The target was a tautomerase from Rhodanobacteraceae: MPIISVQMLSGRTPAQKSSFIKQVADIAVQTLEVPERAVTIVLTEISADDWGVGGRTMAEIRATSPEPTSA

The starting antibody Fv, with heavy (HC) and light (LC) chains each numbered sequentially, was: VH: QVQLQQPGAELVQPGTSVRLSCKASGYTFTTYWMHWVKQRPGQGLEWIGEILPKSGKANYNEKFKTKATLTVDKSSSTAYMQLSSLTSEDSAVYYCTRERRLSSSDDYWGQGTLVTVSA VL: DIQMTQSPASLSASVGETVTITCRASGNIGDRLAWYQQKQGKSPQLLVYNADILADGVPSRFSGSESGTQYSLKINSLQPEDFGSYYCQHLGPDTITFGSGTKLELK

Modelled complex:
């Protein structure tokens, strides 16, 4: 009975998380040969205030960096 | 369109074996578990087991472990269930149904095969 | 294995009445419960999945609910097409278990 735990920065939509869970479950069924009902997937969303890289939070890093260009 | 095709009926003699078929179409046969369910006349549903066509791996309800054998033919997208040592207790309708994913309303069942074990 | 105790075994009701069918699980099953309807001579058809989510195309007079290990299917304002048999299903990690069924008959 596999458990797949994913830690990620917050900000994904419910639709993105749902799609991710469905697709990862499909991979588990095919490669681990288990029924989908036996697969548990846990997403842990982590605030940028709680995500540290190189001694800084992601919130601190984002606040001092140029804002990423997005279309 | 997803379809699971089963023969309507099988008339068999006690002590023999029968192999029931379930031909799948309209989806990727190898990646969904196929289930088998028994229903005796006027009675409820019993889960027999499941098979993953990609590998042929099967899981069984303990009650049916010596009665039923699940196999597949990937080239014809057909699942099979063999029932051995038939008795009157095996007279029932047998359904195949594709694994329903937990968050989906997709629900696909065969029409069922009526197996009659006659003296 | 988890056992599903379904009640009542049979139920007589009139068109327009509201009925409730229950399944009690022998242990904690969370939302791993579905409800099926089976009309005479037909394959089972999904009504409710994940305990309380209506399947596509199922009329809103059907609803599922959960309280602890007890699961209920409620049918408001029965219609003639609602008579038939009903089964709960537990989707266990190793095994699948159906309730014993409830036959809903026109009074």
């Amino acid at each position: 009975m596999p458990i797949i735990s994913v830690q990620m920065l917050s900000g994904r939509t419910p639709a993105q998380k749902s799609s991710f869970i469905k697709q990862v479950a499909d991979i588990a069924v095919q490669t681990l040969e288990v029924p989908e009902r036996a697969v548990t997937i846990v997403l842990t969303e982590i605030s940028a205030d709680d995500w540290g890289v190189g001694g800084r939070t992601m919130a601190e890093i984002r606040a001092t960096s140029p804002e990423p260009t997005s279309a | 369109q997803v379809q699971l095709q089963q023969p309507g009926a099988e008339l068999v003699q006690p002590g023999t074996s029968v192999r029931l078929s379930c031909k799948a179409s309209g989806y990727t046969f190898t990646t969904y578990w196929m289930h088998w369910v028994k229903q005796r006349p006027g009675q409820g549903l019993e889960w027999i087991g499941e098979i993953l066509p990609k590998s042929g791996k099967a899981n069984y309800n303990e009650k049916f472990k010596t009665k039923a054998t699940l196999t597949v033919d990937k080239s014809s997208s057909t699942a099979y269930m063999q029932l051995s040592s038939l008795t009157s207790e095996d007279s029932a309708v047998y359904y195949c149904t594709r694994e329903r994913r937990l968050s989906s309303s997709d629900d696909y069942w065969g029409q069922g095969t009526l197996v009659t074990v006659s003296a | 294995d988890i056992q599903m105790t379904q009640s009542p075994a049979s139920l007589s009701a009139s068109v327009g009445e509201t009925v409730t069918i229950t399944c009690r699980a022998s242990g904690n099953i969370g939302d791993r419960l579905a409800w099926y309807q089976q009309k005479q001579g037909k394959s089972p058809q999904l009504l409710v999945y994940n305990a309380d989510i209506l399947a596509d195309g199922v009329p809103s007079r059907f609803s599922g609910s959960e309280s602890g290990t007890q699961y209920s299917l409620k049918i408001n304002s029965l219609q003639p097409e609602d008579f038939g048999s009903y089964y709960c299903q537990h989707l266990g990690p190793d095994t699948i278990t159906f309730g014993s069924g409830t036959k809903l008959e026109l009074k």

All structures and binding changes here were computed, not measured.

### Mutant 1: HC 50

HC Glu50→Trp replaced a residue that formed a salt bridge with target Arg37. Against the parent, meaning the best design so far, it was predicted to lose heavily on binding. No reliable bound structure emerged. Presumably the bulky indole both deprived the arginine of its counter-charge and crowded it.

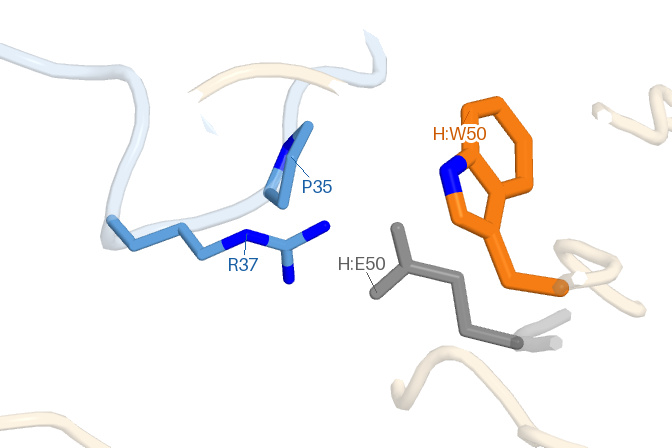
HC Glu50→Trp near target Pro35 and Arg37, with the old side chain gray, the new one orange and target residues blue. Only one of the repeated predictions is pictured each time, with dashes for its possible hydrogen bonds; the description keeps to bonds found in a majority of the models.

### Mutant 2: HC 33 and 101

HC Trp33→Leu came with HC Arg101→His. The tryptophan had covered target Val34 and Pro35 and hydrogen-bonded to the Val34 backbone; the arginine had paired with target Asp26 and rested on Glu36. This was modelled as a far poorer binder than the parent, and its placement was uncertain. Leucine cannot supply the indole's hydrogen bond, but either change could have been responsible.

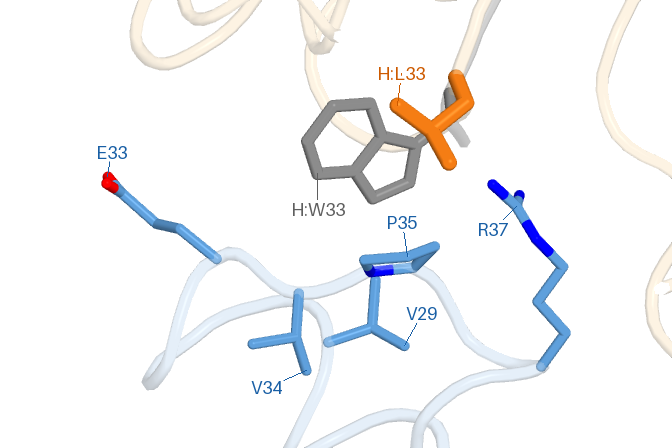
HC Trp33→Leu near target Val29, Glu33, Val34, Pro35 and Arg37.

### Mutant 3: HC 52 and LC 94

HC Leu52→Thr shortened a side chain touching target Glu33, while LC Asp94→Ser altered a residue whose backbone hydrogen-bonded to target Arg37. Computed association seemed to hold, and the parent stayed. Ser94 kept the backbone bond. Thr52 made no lasting contact, but HC Lys54 reached target Gln30 and HC Ser55 hydrogen-bonded to target Glu33, perhaps compensating.

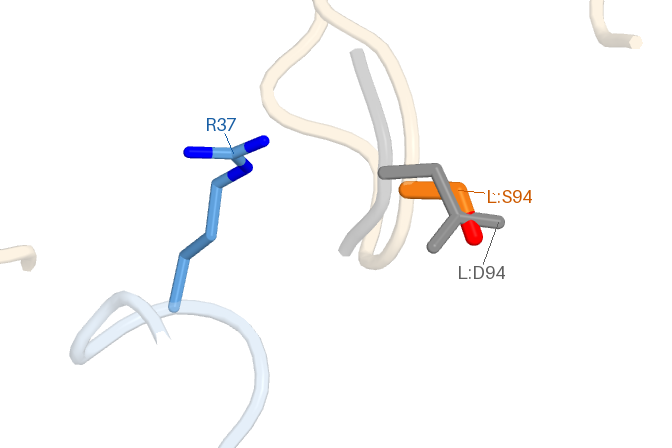
LC Asp94→Ser beside target Arg37.

### Mutant 4: LC 94

LC Asp94→Trp enlarged the same residue, the backbone partner of target Arg37. It seemed to leave predicted affinity intact and was not kept. The bond survived, and the indole touched target Met1 to no evident benefit. This position probably worked through its main chain.

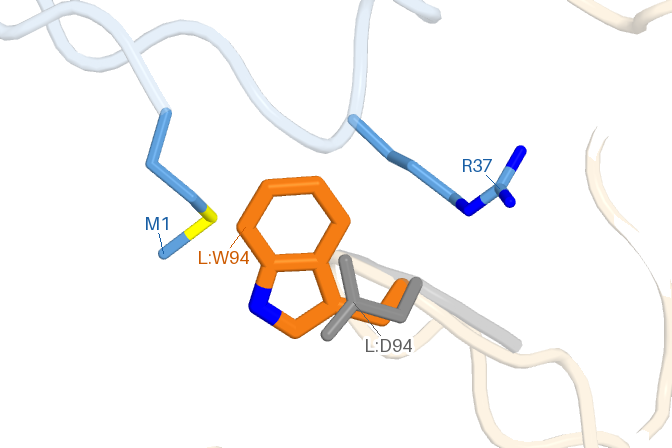
LC Asp94→Trp with target Met1 and Arg37.

### Mutant 5: HC 101 and 102

HC Arg101→Lys altered the contact with target Asp26 and Glu36. Alongside it, HC Leu102→Val trimmed a residue that lay against target Arg37 and bonded to Glu36 through its own backbone. Modelled affinity probably stayed level with the parent, which was retained. All those contacts persisted, as one might expect when charge and hydrophobic character are conserved.

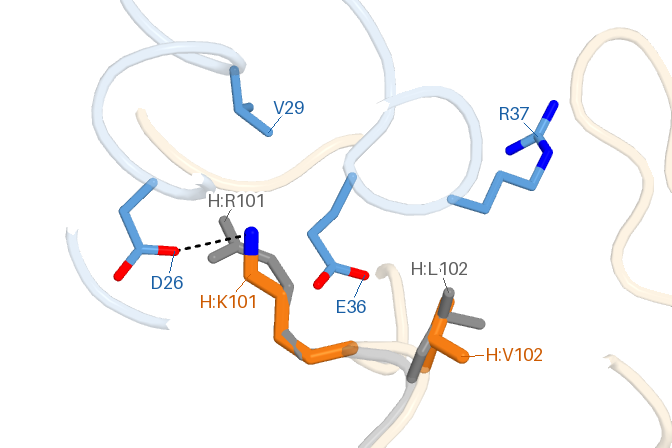
HC Arg101→Lys and Leu102→Val with target Asp26, Val29, Glu36 and Arg37.

### Mutant 6: LC 93

LC Pro93→Phe replaced a ring resting on target Met1. The prediction judged it inconsequential, so proline stayed. Phenylalanine touched both Met1 and Ala38 of the target, suggesting that extra nonpolar contact here was worth little.

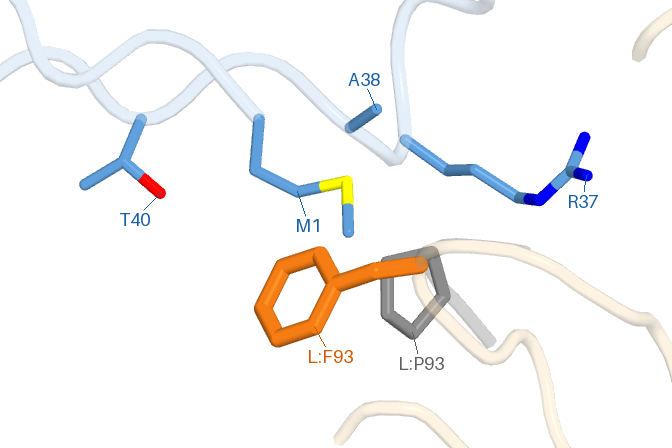
LC Pro93→Phe near target Met1, Arg37, Ala38 and Thr40.

### Mutant 7: LC 95

LC Thr95→Asp added a charge where threonine only grazed target Arg37. It was predicted to roughly tie the parent on binding and was set aside. Aspartate also just brushed the arginine, apparently too poorly placed for a salt bridge. LC Asp94 lost its backbone bond to that arginine without obvious cost.

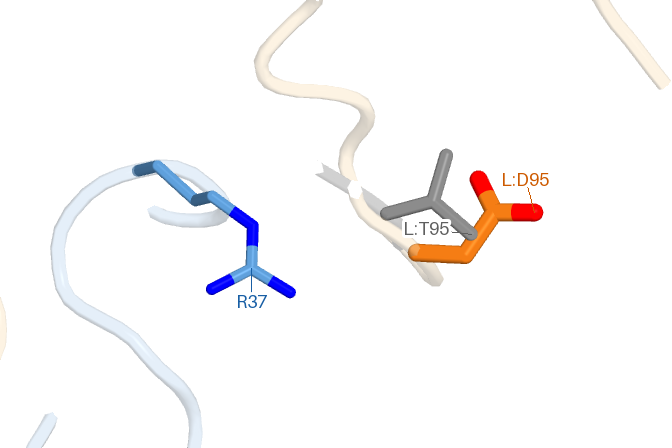
LC Thr95→Asp beside target Arg37.

### Mutant 8: HC 52 and LC 31

HC Leu52→Phe was combined with LC Asp31→Asn. The leucine had touched target Glu33, while the aspartate had no persistent partner on the target. The result was a better predicted binder, and both changes entered the new parent.

Phe52 spread across target Val29, Gln30 and Glu33. That glutamate also gained packing from HC Trp33 and a hydrogen bond from HC Ser55. LC Asn31 still made no lasting contact. A broad ring covering the valine and the neighbouring side-chain carbons is the plausible explanation, though neither change was tested alone.

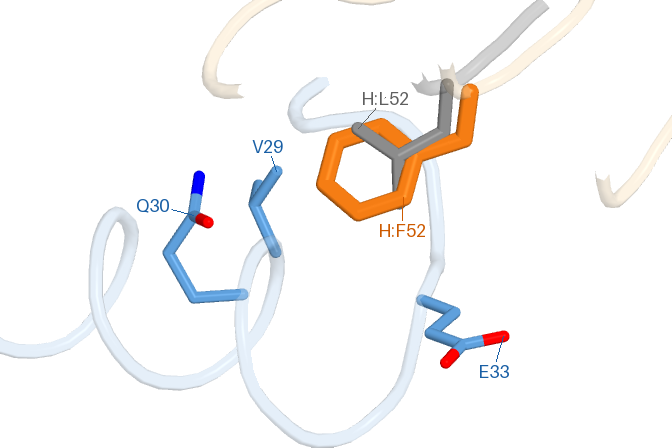
HC Leu52→Phe with target Val29, Gln30 and Glu33.

### Mutant 9: HC 52 and 99

HC Phe52→Thr removed that ring, and HC Glu99→Asp shortened a side chain hydrogen-bonded to the backbone of target Glu36. Modelled association seemed to deteriorate, so both were dropped.

Thr52 had no stable contact, and Asp99 only skimmed target Glu36 and Arg37. New contacts from HC Glu50 to target Pro35 and from HC Lys54 to the target Gln30 backbone evidently did not compensate. Both replacements probably lacked reach, but their effects could not be separated.

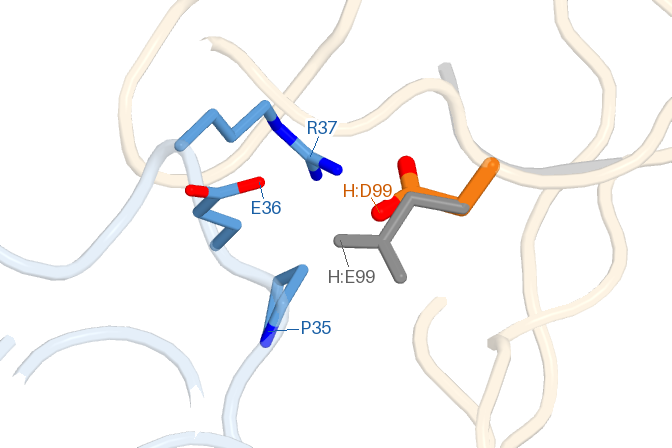
HC Glu99→Asp near target Pro35, Glu36 and Arg37.

### Mutant 10: HC 101

HC Arg101→Tyr exchanged the residue that salt-bridged target Asp26 and leaned on Glu36. It seemed to enhance predicted affinity and joined the parent.

Tyrosine hydrogen-bonded to the aspartate and still lay against the glutamate, while HC Glu50 gained contact with target Pro35. Positive charge was therefore dispensable, even between two acids. A rigid aromatic ring may have packed more effectively than a flexible arginine.

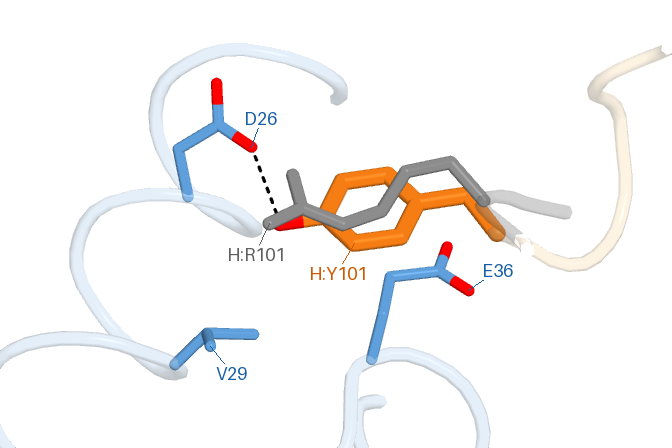
HC Arg101→Tyr with target Asp26, Val29 and Glu36.

### Mutant 11: HC 101 and LC 96

HC Tyr101→Trp enlarged the ring at target Asp26 and Glu36, and LC Ile96→Leu reshaped a side chain against target Arg37. Computed affinity probably stayed level, leaving the parent in place. Leucine preserved the arginine contact. Tryptophan lost the hydrogen bond but covered target Ala25, Asp26 and Glu36, possibly an even trade.

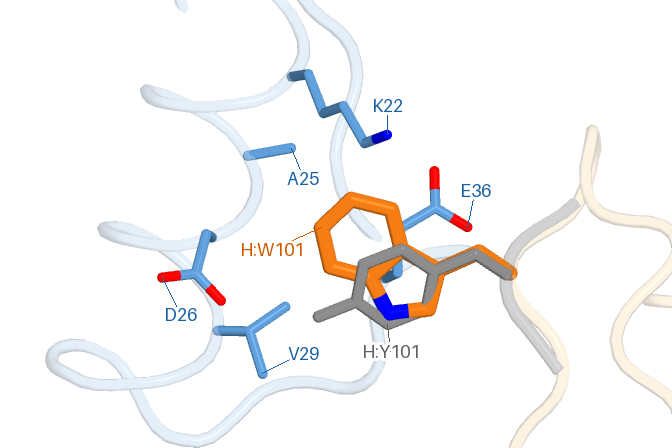
HC Tyr101→Trp near target Lys22, Ala25, Asp26, Val29 and Glu36.

### Mutant 12: HC 101

HC Tyr101→Glu put an acid where the ring had met target Asp26 and Glu36. The predicted effect was detrimental, and tyrosine stayed.

The glutamate paired with target Lys22 instead. HC Glu99 exchanged its bond to the target Glu36 backbone for a salt bridge with Arg37, HC Leu102 gained packing on target Glu36, and HC Glu50 left target Pro35. Losing the ring and bringing like charges together likely outweighed the new salt bridges.

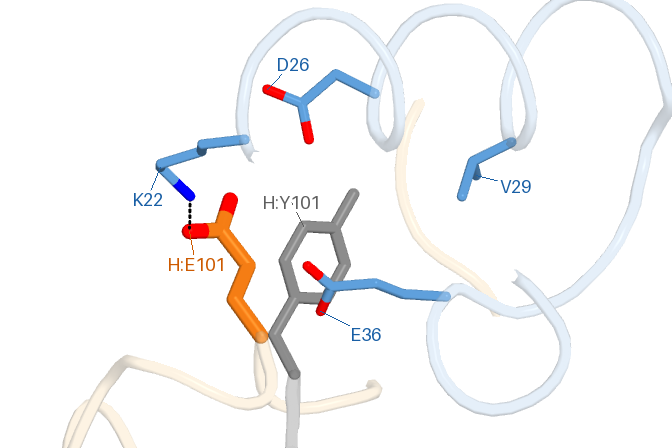
HC Tyr101→Glu with target Lys22, Asp26, Val29 and Glu36.

### Mutant 13: LC 95

LC Thr95→Leu made the residue skimming target Arg37 hydrophobic. Against the parent it likely tied on modelled binding and was not adopted. As with aspartate, contact remained marginal and LC Asp94 lost its backbone bond, so side-chain chemistry here seemed unimportant.

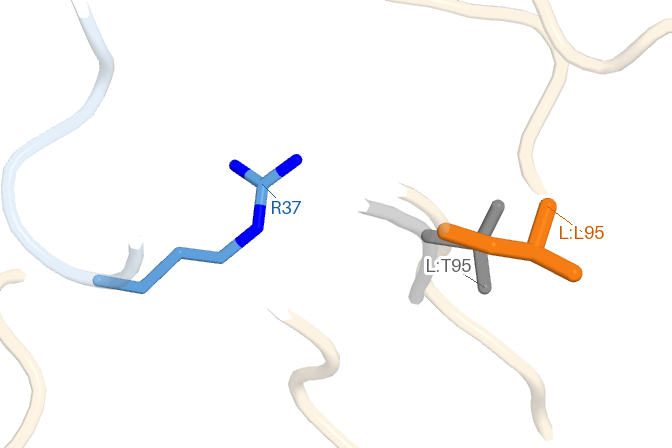
LC Thr95→Leu beside target Arg37.

### Mutant 14: HC 101

HC Tyr101→Trp, now alone, again replaced the partner of target Asp26 and Glu36. The binder was predicted to be on par with the parent, which kept its tyrosine. The indole again covered target Ala25, Asp26 and Glu36. This supported the idea that broader packing could replace the hydrogen bond, and implied that LC Ile96→Leu had been neutral.

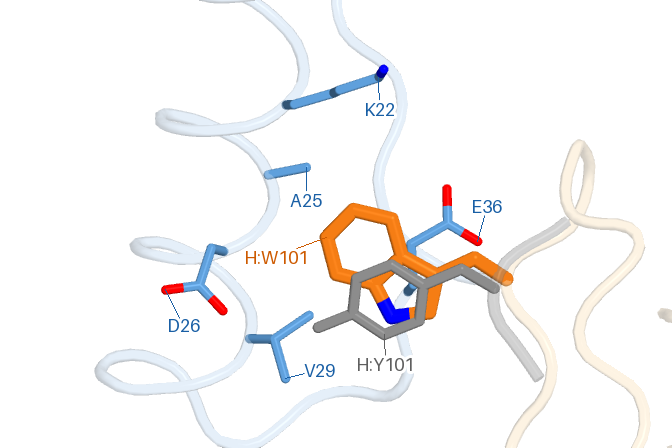
HC Tyr101→Trp with target Lys22, Ala25, Asp26, Val29 and Glu36.

### Mutant 15: HC 57

HC Lys57→Pro replaced a residue hydrogen-bonded to the backbone of target Glu33. Predicted association seemed to improve, and the change was kept.

Proline itself hardly met the glutamate. However, HC Lys54 now hydrogen-bonded to the target Gln30 backbone and lay against Glu33, and HC Ser55 added a bond from its own backbone to that glutamate. Proline restricts backbone rotation, so it may have settled CDR-H2 into a shape that suited these neighbours.

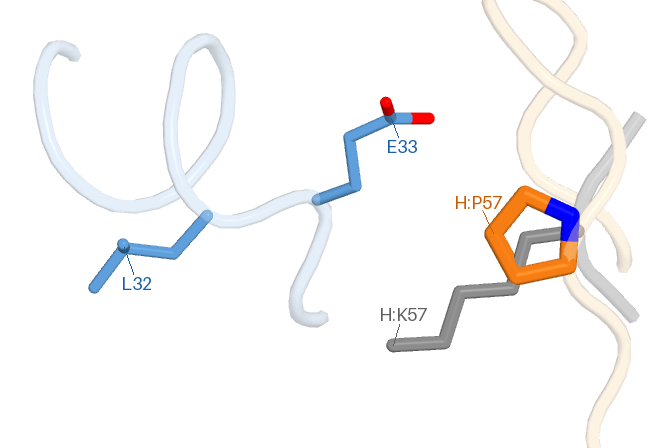
HC Lys57→Pro near target Leu32 and Glu33.

### The resulting design

Mutant 15 was the best overall, carrying HC Leu52→Phe, Lys57→Pro and Arg101→Tyr plus LC Asp31→Asn. It was predicted to bind far better than the start, with moderate confidence in the modelled interface.

Its sequence was: VH: QVQLQQPGAELVQPGTSVRLSCKASGYTFTTYWMHWVKQRPGQGLEWIGEIFPKSGPANYNEKFKTKATLTVDKSSSTAYMQLSSLTSEDSAVYYCTRERYLSSSDDYWGQGTLVTVSA VL: DIQMTQSPASLSASVGETVTITCRASGNIGNRLAWYQQKQGKSPQLLVYNADILADGVPSRFSGSESGTQYSLKINSLQPEDFGSYYCQHLGPDTITFGSGTKLELK

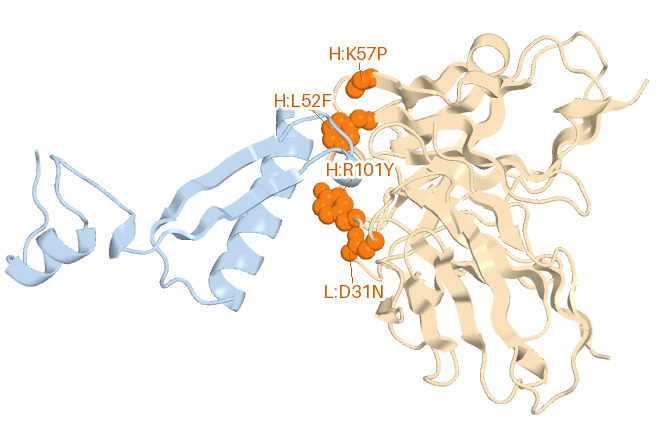
The final complex, with the target pale blue, the binder pale orange and side chains that differ from the start as orange spheres.

### What this target wants

Around target Arg37, the predictions favor keeping the acidic HC Glu50, with aliphatic side chains at HC 102 and LC 96. They also support retaining HC Trp33 and Glu99, which bonded to the backbone of target Val34 and Glu36 respectively, although each was changed only in a pair.

At HC 101 they favor a large, uncharged aromatic, tyrosine or tryptophan, against target Asp26 and Glu36. Near target Val29, Gln30 and Glu33, they favor proline at HC 57, apparently for loop shape, and probably phenylalanine at HC 52. LC 93 to 95 tolerated varied side chains without gain.

The predictions argue against a bulky replacement for HC Glu50, an acid at HC 101 and, less certainly, smaller side chains at HC 33, 52 and 99.